# Changing a nanobody's interface with a cyclic nucleotide-binding protein

The target is a cyclic nucleotide-binding domain-containing protein from Bacteroidota.

Target sequence: MHPLLTHITEQINITETEFAQSLEYFEQVHFKKKALVIRADELVDRQFFVLKGCLRSYLLDDQEREHTVQFAIENWWVSDFTAYFTGAKSILYVECLENCVLLSIHKSTLERLYKEVPTLEKFFRRKLENAFVSFQKRIISNLYKTAEERYQEFITNYPNIEQRVRNYQIASYLGITPESLSRIRKMSMNG

Starting nanobody: QVQLQESGGGLVQPGGSLRLSCAASGFTISHSEMSWVRQAPGEGREWVSSIVPNDDRTYYADSVKGRFTIARDNVKNTLYLLMDSLKSDDTAVYYCAKLGSGFGGSAQLEYWGQGTQVTVSS

In silico complex, binder last:
Amino acid sequence: MHPLLTHITEQINITETEFAQSLEYFEQVHFKKKALVIRADELVDRQFFVLKGCLRSYLLDDQEREHTVQFAIENWWVSDFTAYFTGAKSILYVECLENCVLLSIHKSTLERLYKEVPTLEKFFRRKLENAFVSFQKRIISNLYKTAEERYQEFITNYPNIEQRVRNYQIASYLGITPESLSRIRKMSMNG
Amino acid sequence: QVQLQESGGGLVQPGGSLRLSCAASGFTISHSEMSWVRQAPGEGREWVSSIVPNDDRTYYADSVKGRFTIARDNVKNTLYLLMDSLKSDDTAVYYCAKLGSGFGGSAQLEYWGQGTQVTVSS
Repeated sequence: MHPLLTHITEQINITETEFAQSLEYFEQVHFKKKALVIRADELVDRQFFVLKGCLRSYLLDDQEREHTVQFAIENWWVSDFTAYFTGAKSILYVECLENCVLLSIHKSTLERLYKEVPTLEKFFRRKLENAFVSFQKRIISNLYKTAEERYQEFITNYPNIEQRVRNYQIASYLGITPESLSRIRKMSMNG
Repeated sequence: QVQLQESGGGLVQPGGSLRLSCAASGFTISHSEMSWVRQAPGEGREWVSSIVPNDDRTYYADSVKGRFTIARDNVKNTLYLLMDSLKSDDTAVYYCAKLGSGFGGSAQLEYWGQGTQVTVSS
């Protein structure tokens, strides 16, 4: 069974024939470690499903400091979705942290796919609903939880991520310094 | 629907071995990241090991590296944790976990089993 079919069937019923038709609309693409899948200030007309690899989304502020928005690993959908849905230029860089294999689909091609396999709209609607819930929880967590509590949530939600990404990138995601992260980790390892 | 059921826990002496099993239904385990996570009494959850989808790479916490082995049987749709050289510090409830998928940079949804108790005592 194709990995994408496994993920789709967790949410909706789809036949293997319908899936085979759907898969024809995707392009498998390969990126080397450090490659940018999306660049800031460019239009974004594709989204990607991660078959293999680890990515991060980040932005640069006025002082060129990196602010990590999210990580993506196998079975994630990744893009700058604000840019993708609104037609605005991207504010994000999406970078491969290891060699990646992705399934790419153009926005207009996905719209045609919805006509061919209407149940896929239900699949993506449910994914967007779950994403909204997750973003709301993260906003709430950032408002009143300590850095230590947010770190514990992070490693619970991403169990092996610390072995796949750089320390400063995790610190950036948590909104703390690498030194603070090192201190928090030291306390967690003694627990 | 995704279901995970752990088994194989028990009481063992220090230095002993156990094999934990996690029967999965509602998805194909080789296409998802699968993890073992443990929780000792009065402690937070501690990640133990993961196996990534599609290329069989494995990751281990430093506390178990060299002693524990994560594996899966794709025919039985079952995840395993082979635990050797067990120590009293390994006493915990062990959970099997499946990482869900993410969208738009959101946090993943996770699925957990009910856990199986491992007790290392002399």

All structures and binding outcomes here are predictions, with no measurements behind them.

## Gln108→Val

The binder's Gln108, in CDR3, only grazes target Asn157. When it comes to Gln108→Val, predicted binding stays about where it was. Valine grazes the same residue, so the amide probably contributes little. The starting design remains the current lead.

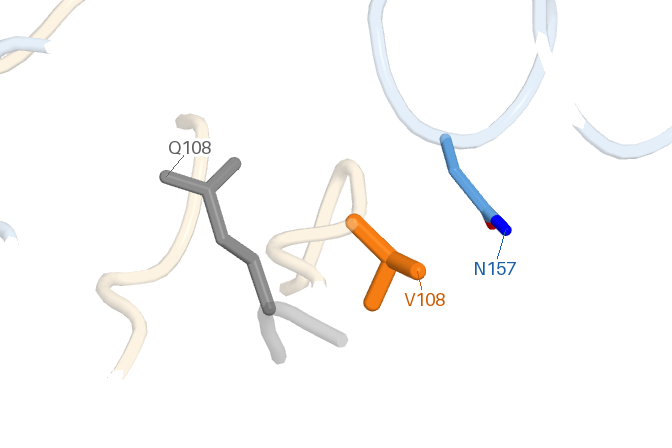
Gln108→Val beside target Asn157, with the old side chain gray, the new one orange and target residues blue. Only one of the repeated predictions is pictured each time, with dashes for its possible hydrogen bonds; only those that persist from model to model count as bonds in the text.

## Pro53→Arg/Leu109→Tyr/Glu110→Thr

Pro53 in CDR2 rests against target Glu74. In CDR3, Leu109 has no lasting contact and Glu110 skims target Thr156 and Asn157. With these changes, predicted affinity falls sharply. Arg53 hydrogen-bonds to target Val50, Leu51 and Asn75, but binder Asn54 and Tyr60 lose hydrogen bonds, suggesting that the new contacts disturb the wider fit.

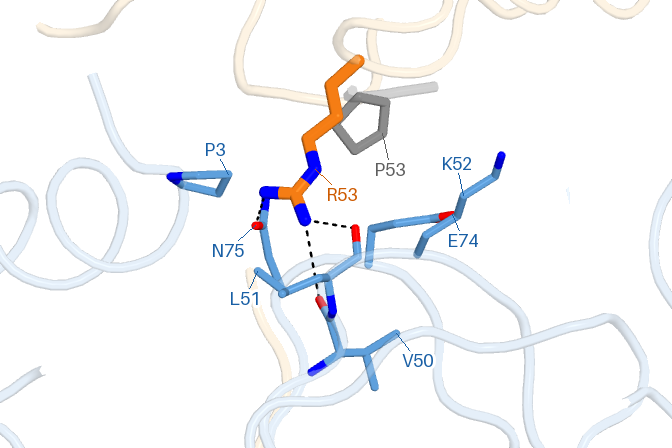
Pro53→Arg near target Val50, Leu51, Glu74 and Asn75.

## Phe27→Tyr/Asn54→Asp/Glu110→Arg

Asn54 in CDR2 hydrogen-bonds to the backbone of target Leu51, while binder Phe27 and Glu110 make only glancing contacts. If tested, this variant should come out behind the current lead. Asp54 loses that bond, perhaps because a carboxylate cannot donate one, and binder Gly104 loses its backbone bond to target Trp77.

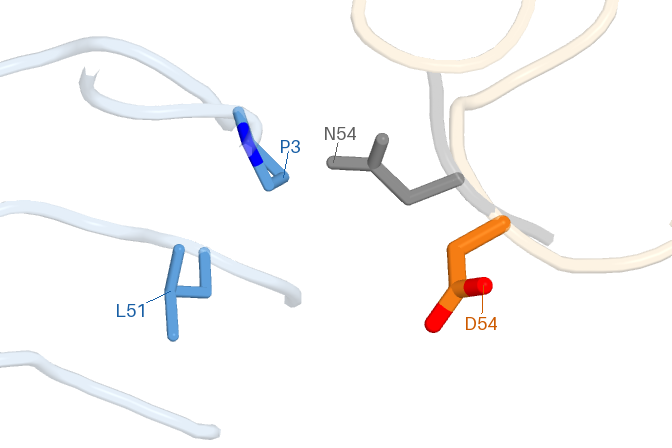
Asn54→Asp near target Pro3 and Leu51.

## Tyr59→Glu/Lys98→Ser/Gln108→Ala

Tyr59 in CDR2 lies against target Asn160, Gln163 and Arg164. In CDR3, Lys98 forms a salt bridge with target Glu10, and Gln108 is peripheral. Upon these changes, the complex is predicted to form far less readily. No reliable binding arrangement emerges, plausibly because aromatic packing and a charge pair disappear together.

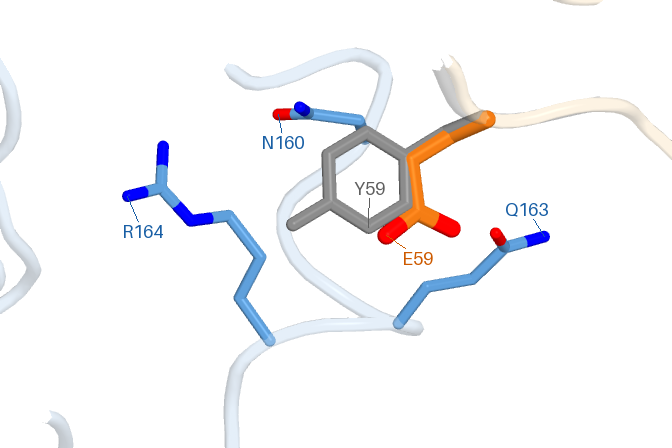
Tyr59→Glu overlaid on the earlier complex, near target Asn160, Gln163 and Arg164.

## Gly104→Ala

Gly104 in CDR3 pairs backbone to backbone with target Trp77. Now, when it comes to Gly104→Ala, predicted binding gets better. Alanine keeps the hydrogen bond and settles against target Ala72 and Trp76. Its methyl group probably fills a small space and may also steady the loop. This variant becomes the current lead.

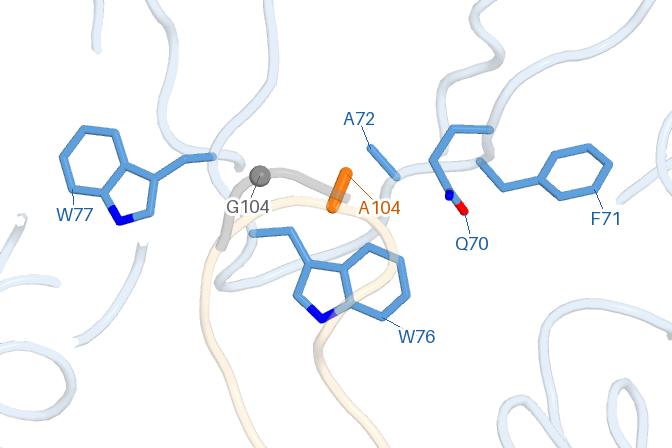
Gly104→Ala among target Ala72, Trp76 and Trp77.

## Ser32→Tyr/Phe103→Ile

Ser32 in CDR1 scarcely reaches target Glu10 and Asn75, while Phe103 in CDR3 nestles among target Trp77, Phe81, Lys127, Leu128 and Ala131. With this pair, predicted affinity rises. Tyr32 packs against target Thr6 and Glu10 and hydrogen-bonds to the latter, while Ile103 retains target Phe81, Leu128 and Ala131. Either tyrosine's reach or isoleucine's hydrophobic fit could be responsible. Both changes are carried forward.

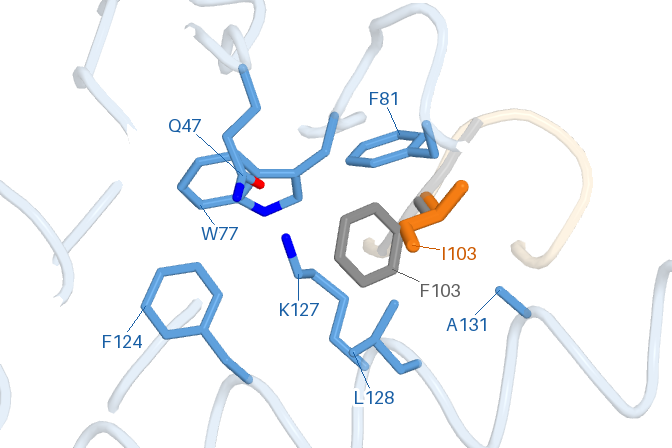
Phe103→Ile among target Trp77, Phe81, Leu128 and Ala131.

## Ser101→Tyr/Ile103→Val

In CDR3, Ser101 sits against target His7 and Asn75, and Ile103 occupies the hydrophobic patch. If tested, this variant should finish far behind the current lead. Tyr101 meets target Asn75 and Trp76, but binder Leu99, Gly100 and Gly102 lose contacts there, suggesting crowding. The shorter Val103 also gives up target Phe81 and Leu128.

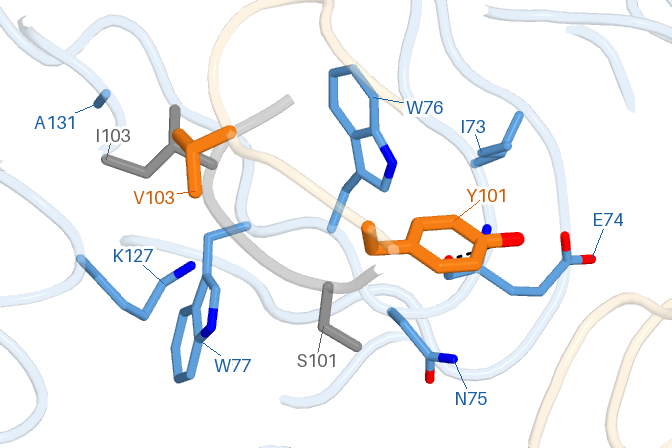
Ser101→Tyr/Ile103→Val near target Asn75, Trp76, Lys127 and Ala131.

## Pro53→His/Ser106→Asp

Binder Pro53 touches target Glu74, and Ser106 in CDR3 touches target Ala131. Upon these changes, the complex is expected to form much less readily. His53 shifts to target Asn75 and Asp106 to target Ser134, while binder His31 loses hydrogen bonds to target Met1 and Asn75. The new histidine may compete with CDR1 for that asparagine.

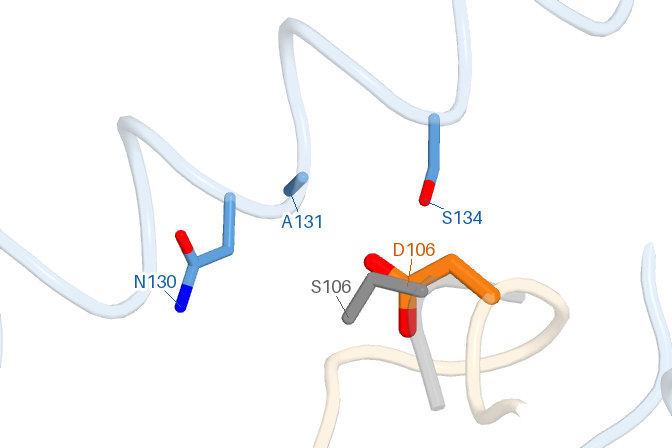
Ser106→Asp near target Asn130, Ala131 and Ser134.

## Glu33→Asp/Ser101→Lys/Ser106→Gly

Glu33 in CDR1 hydrogen-bonds to target Asn160, and the CDR3 serines contact target His7, Asn75 and Ala131. When it comes to this trio, predicted binding gets much worse. The nanobody has no dependable placement, so contacts cannot explain the loss, though lysine may be too long for position 101.

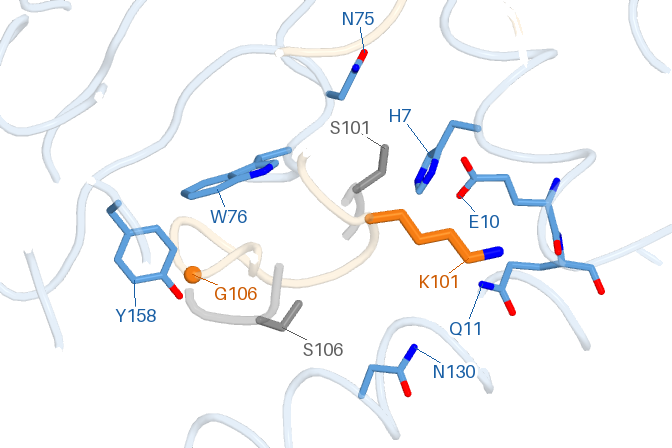
Ser101→Lys/Ser106→Gly overlaid on the earlier complex, near target His7, Asn75 and Asn130.

## His31→Trp/Gly102→Ile/Gly105→Ile

His31 in CDR1 hydrogen-bonds to target Met1, Thr6 and Asn75. The CDR3 backbone bonds to target Asn75 and Trp77 at Gly102, and to target Tyr158 at Gly105. With these changes, predicted affinity drops steeply. No convincing complex appears; the added bulk may prevent the loop's close approach.

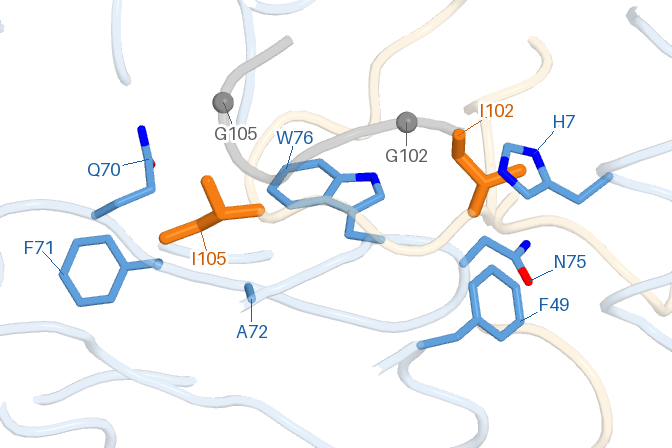
Gly102→Ile/Gly105→Ile overlaid on the earlier complex, near target Gln70, Asn75 and Trp76.

## Tyr59→Gln/Gly105→Leu

Binder Tyr59 leans on target Asn160, Gln163 and Arg164, and binder Gly105 bonds to target Tyr158. If tested, this pair should trail the current lead by a wide margin. The binding geometry is uncertain; losing the ring, crowding CDR3 or both could be the cause.

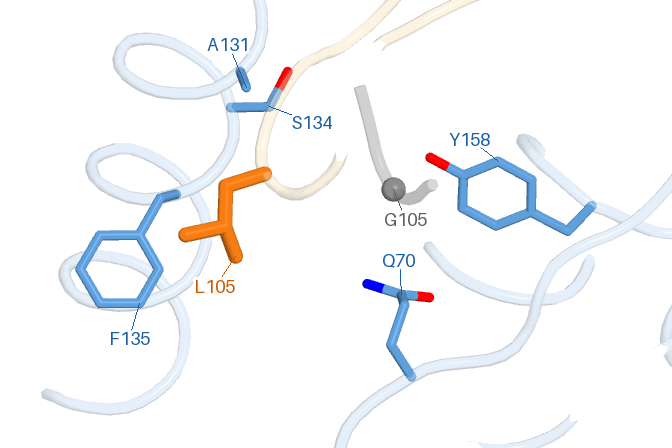
Gly105→Leu overlaid on the earlier complex, near target Gln70, Phe135 and Tyr158.

## Ser101→Gly/Gly102→His/Ser106→Ala

These CDR3 residues together contact target His7, Asn75, Trp77 and Ala131. Upon their replacement, the complex is predicted to form far less readily. Gly101 bonds to target Lys127, but His102 loses the backbone pairing and, like Ala106, merely brushes the target. The loop appears to be reseated.

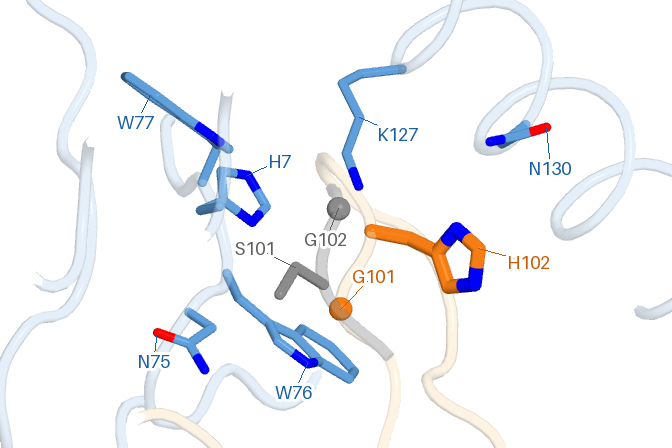
Ser101→Gly/Gly102→His near target Asn75, Trp76, Trp77 and Lys127.

## Ser101→Pro

Binder Ser101, lying against target His7 and Asn75, now changes alone. When it comes to proline here, predicted binding gets far worse. Pro101 hardly reaches target His7 and Glu10, and binder Leu99, Gly100 and Gly102 lose contacts with target Trp76 or Asn75. Since the tyrosine and glycine variants suffer similar losses, serine probably supports the loop's bound shape.

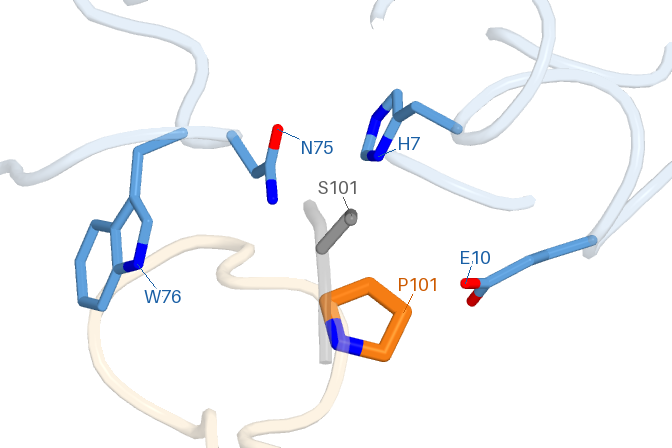
Ser101→Pro near target His7, Glu10, Asn75 and Trp76.

## Tyr32→Arg/Arg57→Ser/Gly105→Pro

Arg57 in CDR2 forms salt bridges with target Glu74 and Glu98, while binder Tyr32 and Gly105 hydrogen-bond to target Glu10 and Tyr158, respectively. With these changes, predicted affinity falls greatly. No trustworthy placement remains. Serine lacks arginine's charge and proline restricts the backbone, so either could contribute, as could losing the tyrosine.

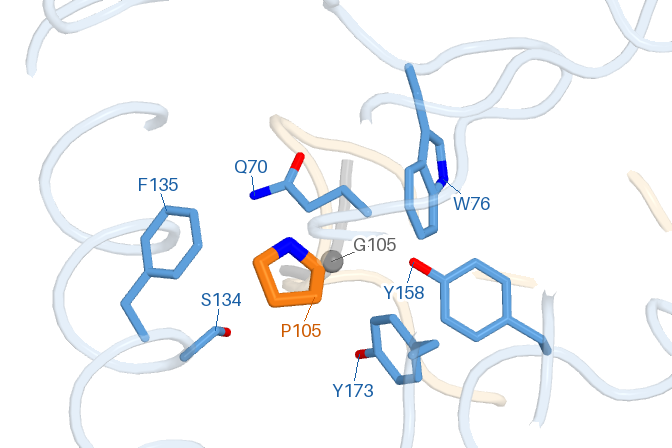
Gly105→Pro near target Gln70, Trp76, Phe135 and Tyr158.

## His31→Ser/Val52→Leu/Asn54→Gly

Binder His31 bonds to target Met1, Thr6 and Asn75. In CDR2, Val52 skims target Glu74, Asn160 and Arg164, and Asn54 now only grazes target Pro3. If tested, this variant should come out ahead of the current lead. Ser31 touches target Thr6 and keeps the backbone bond to target Asn75, Leu52 stays peripheral, and Gly54 has no lasting contact. These contacts do not explain the gain. All three changes are kept.

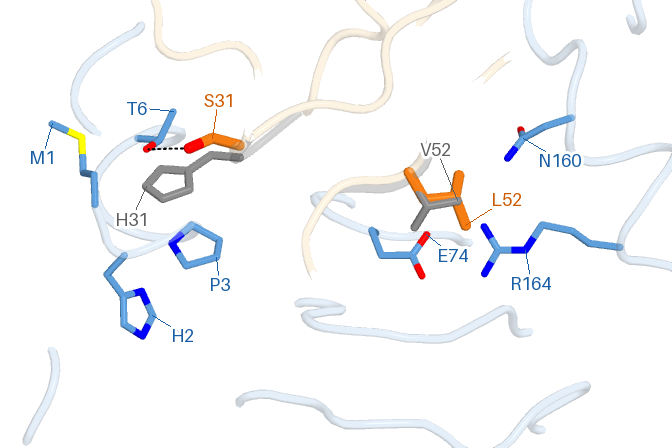
His31→Ser/Val52→Leu near target Met1, Thr6, Glu74 and Asn160.

## The resulting design and what the target wants

The best design carries His31→Ser/Ser32→Tyr/Val52→Leu/Asn54→Gly/Phe103→Ile/Gly104→Ala and is predicted to bind far better than the start.

Final sequence: QVQLQESGGGLVQPGGSLRLSCAASGFTISSYEMSWVRQAPGEGREWVSSILPGDDRTYYADSVKGRFTIARDNVKNTLYLLMDSLKSDDTAVYYCAKLGSGIAGSAQLEYWGQGTQVTVSS

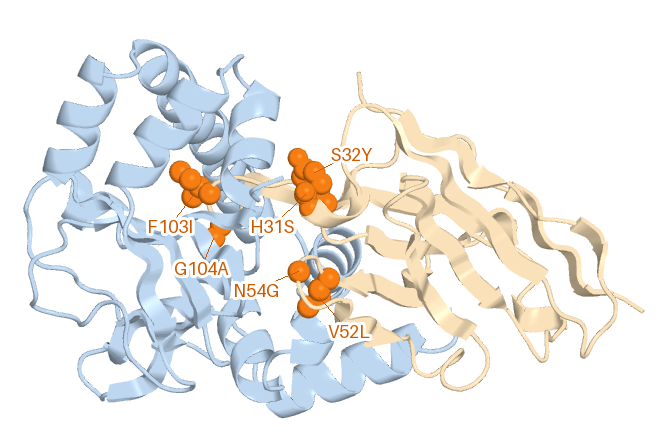
The final complex, with the target pale blue, the binder pale orange and changed side chains as orange spheres.

The predictions favor a CDR3 whose backbone lies closely along the target strand from Asn75 to Trp77. That means small binder residues (Ser101, Gly102, Ala104 and Gly105) around a hydrophobic Ile103 that reaches target Phe81 and Leu128. Of the retained changes, only Gly104→Ala shows its predicted benefit in isolation.

Around this loop, they favor binder Tyr32 and Lys98 at target Glu10, a positive Arg57 facing target Glu74 and Glu98, and an aromatic Tyr59 against target Gln163 and Arg164.

They disfavor proline at binder position 101 and, judging only from combined changes, bulk at 101, 102 or 105 and replacement of Pro53. New side-chain contacts appear to be a poor trade when they cost existing backbone hydrogen bonds.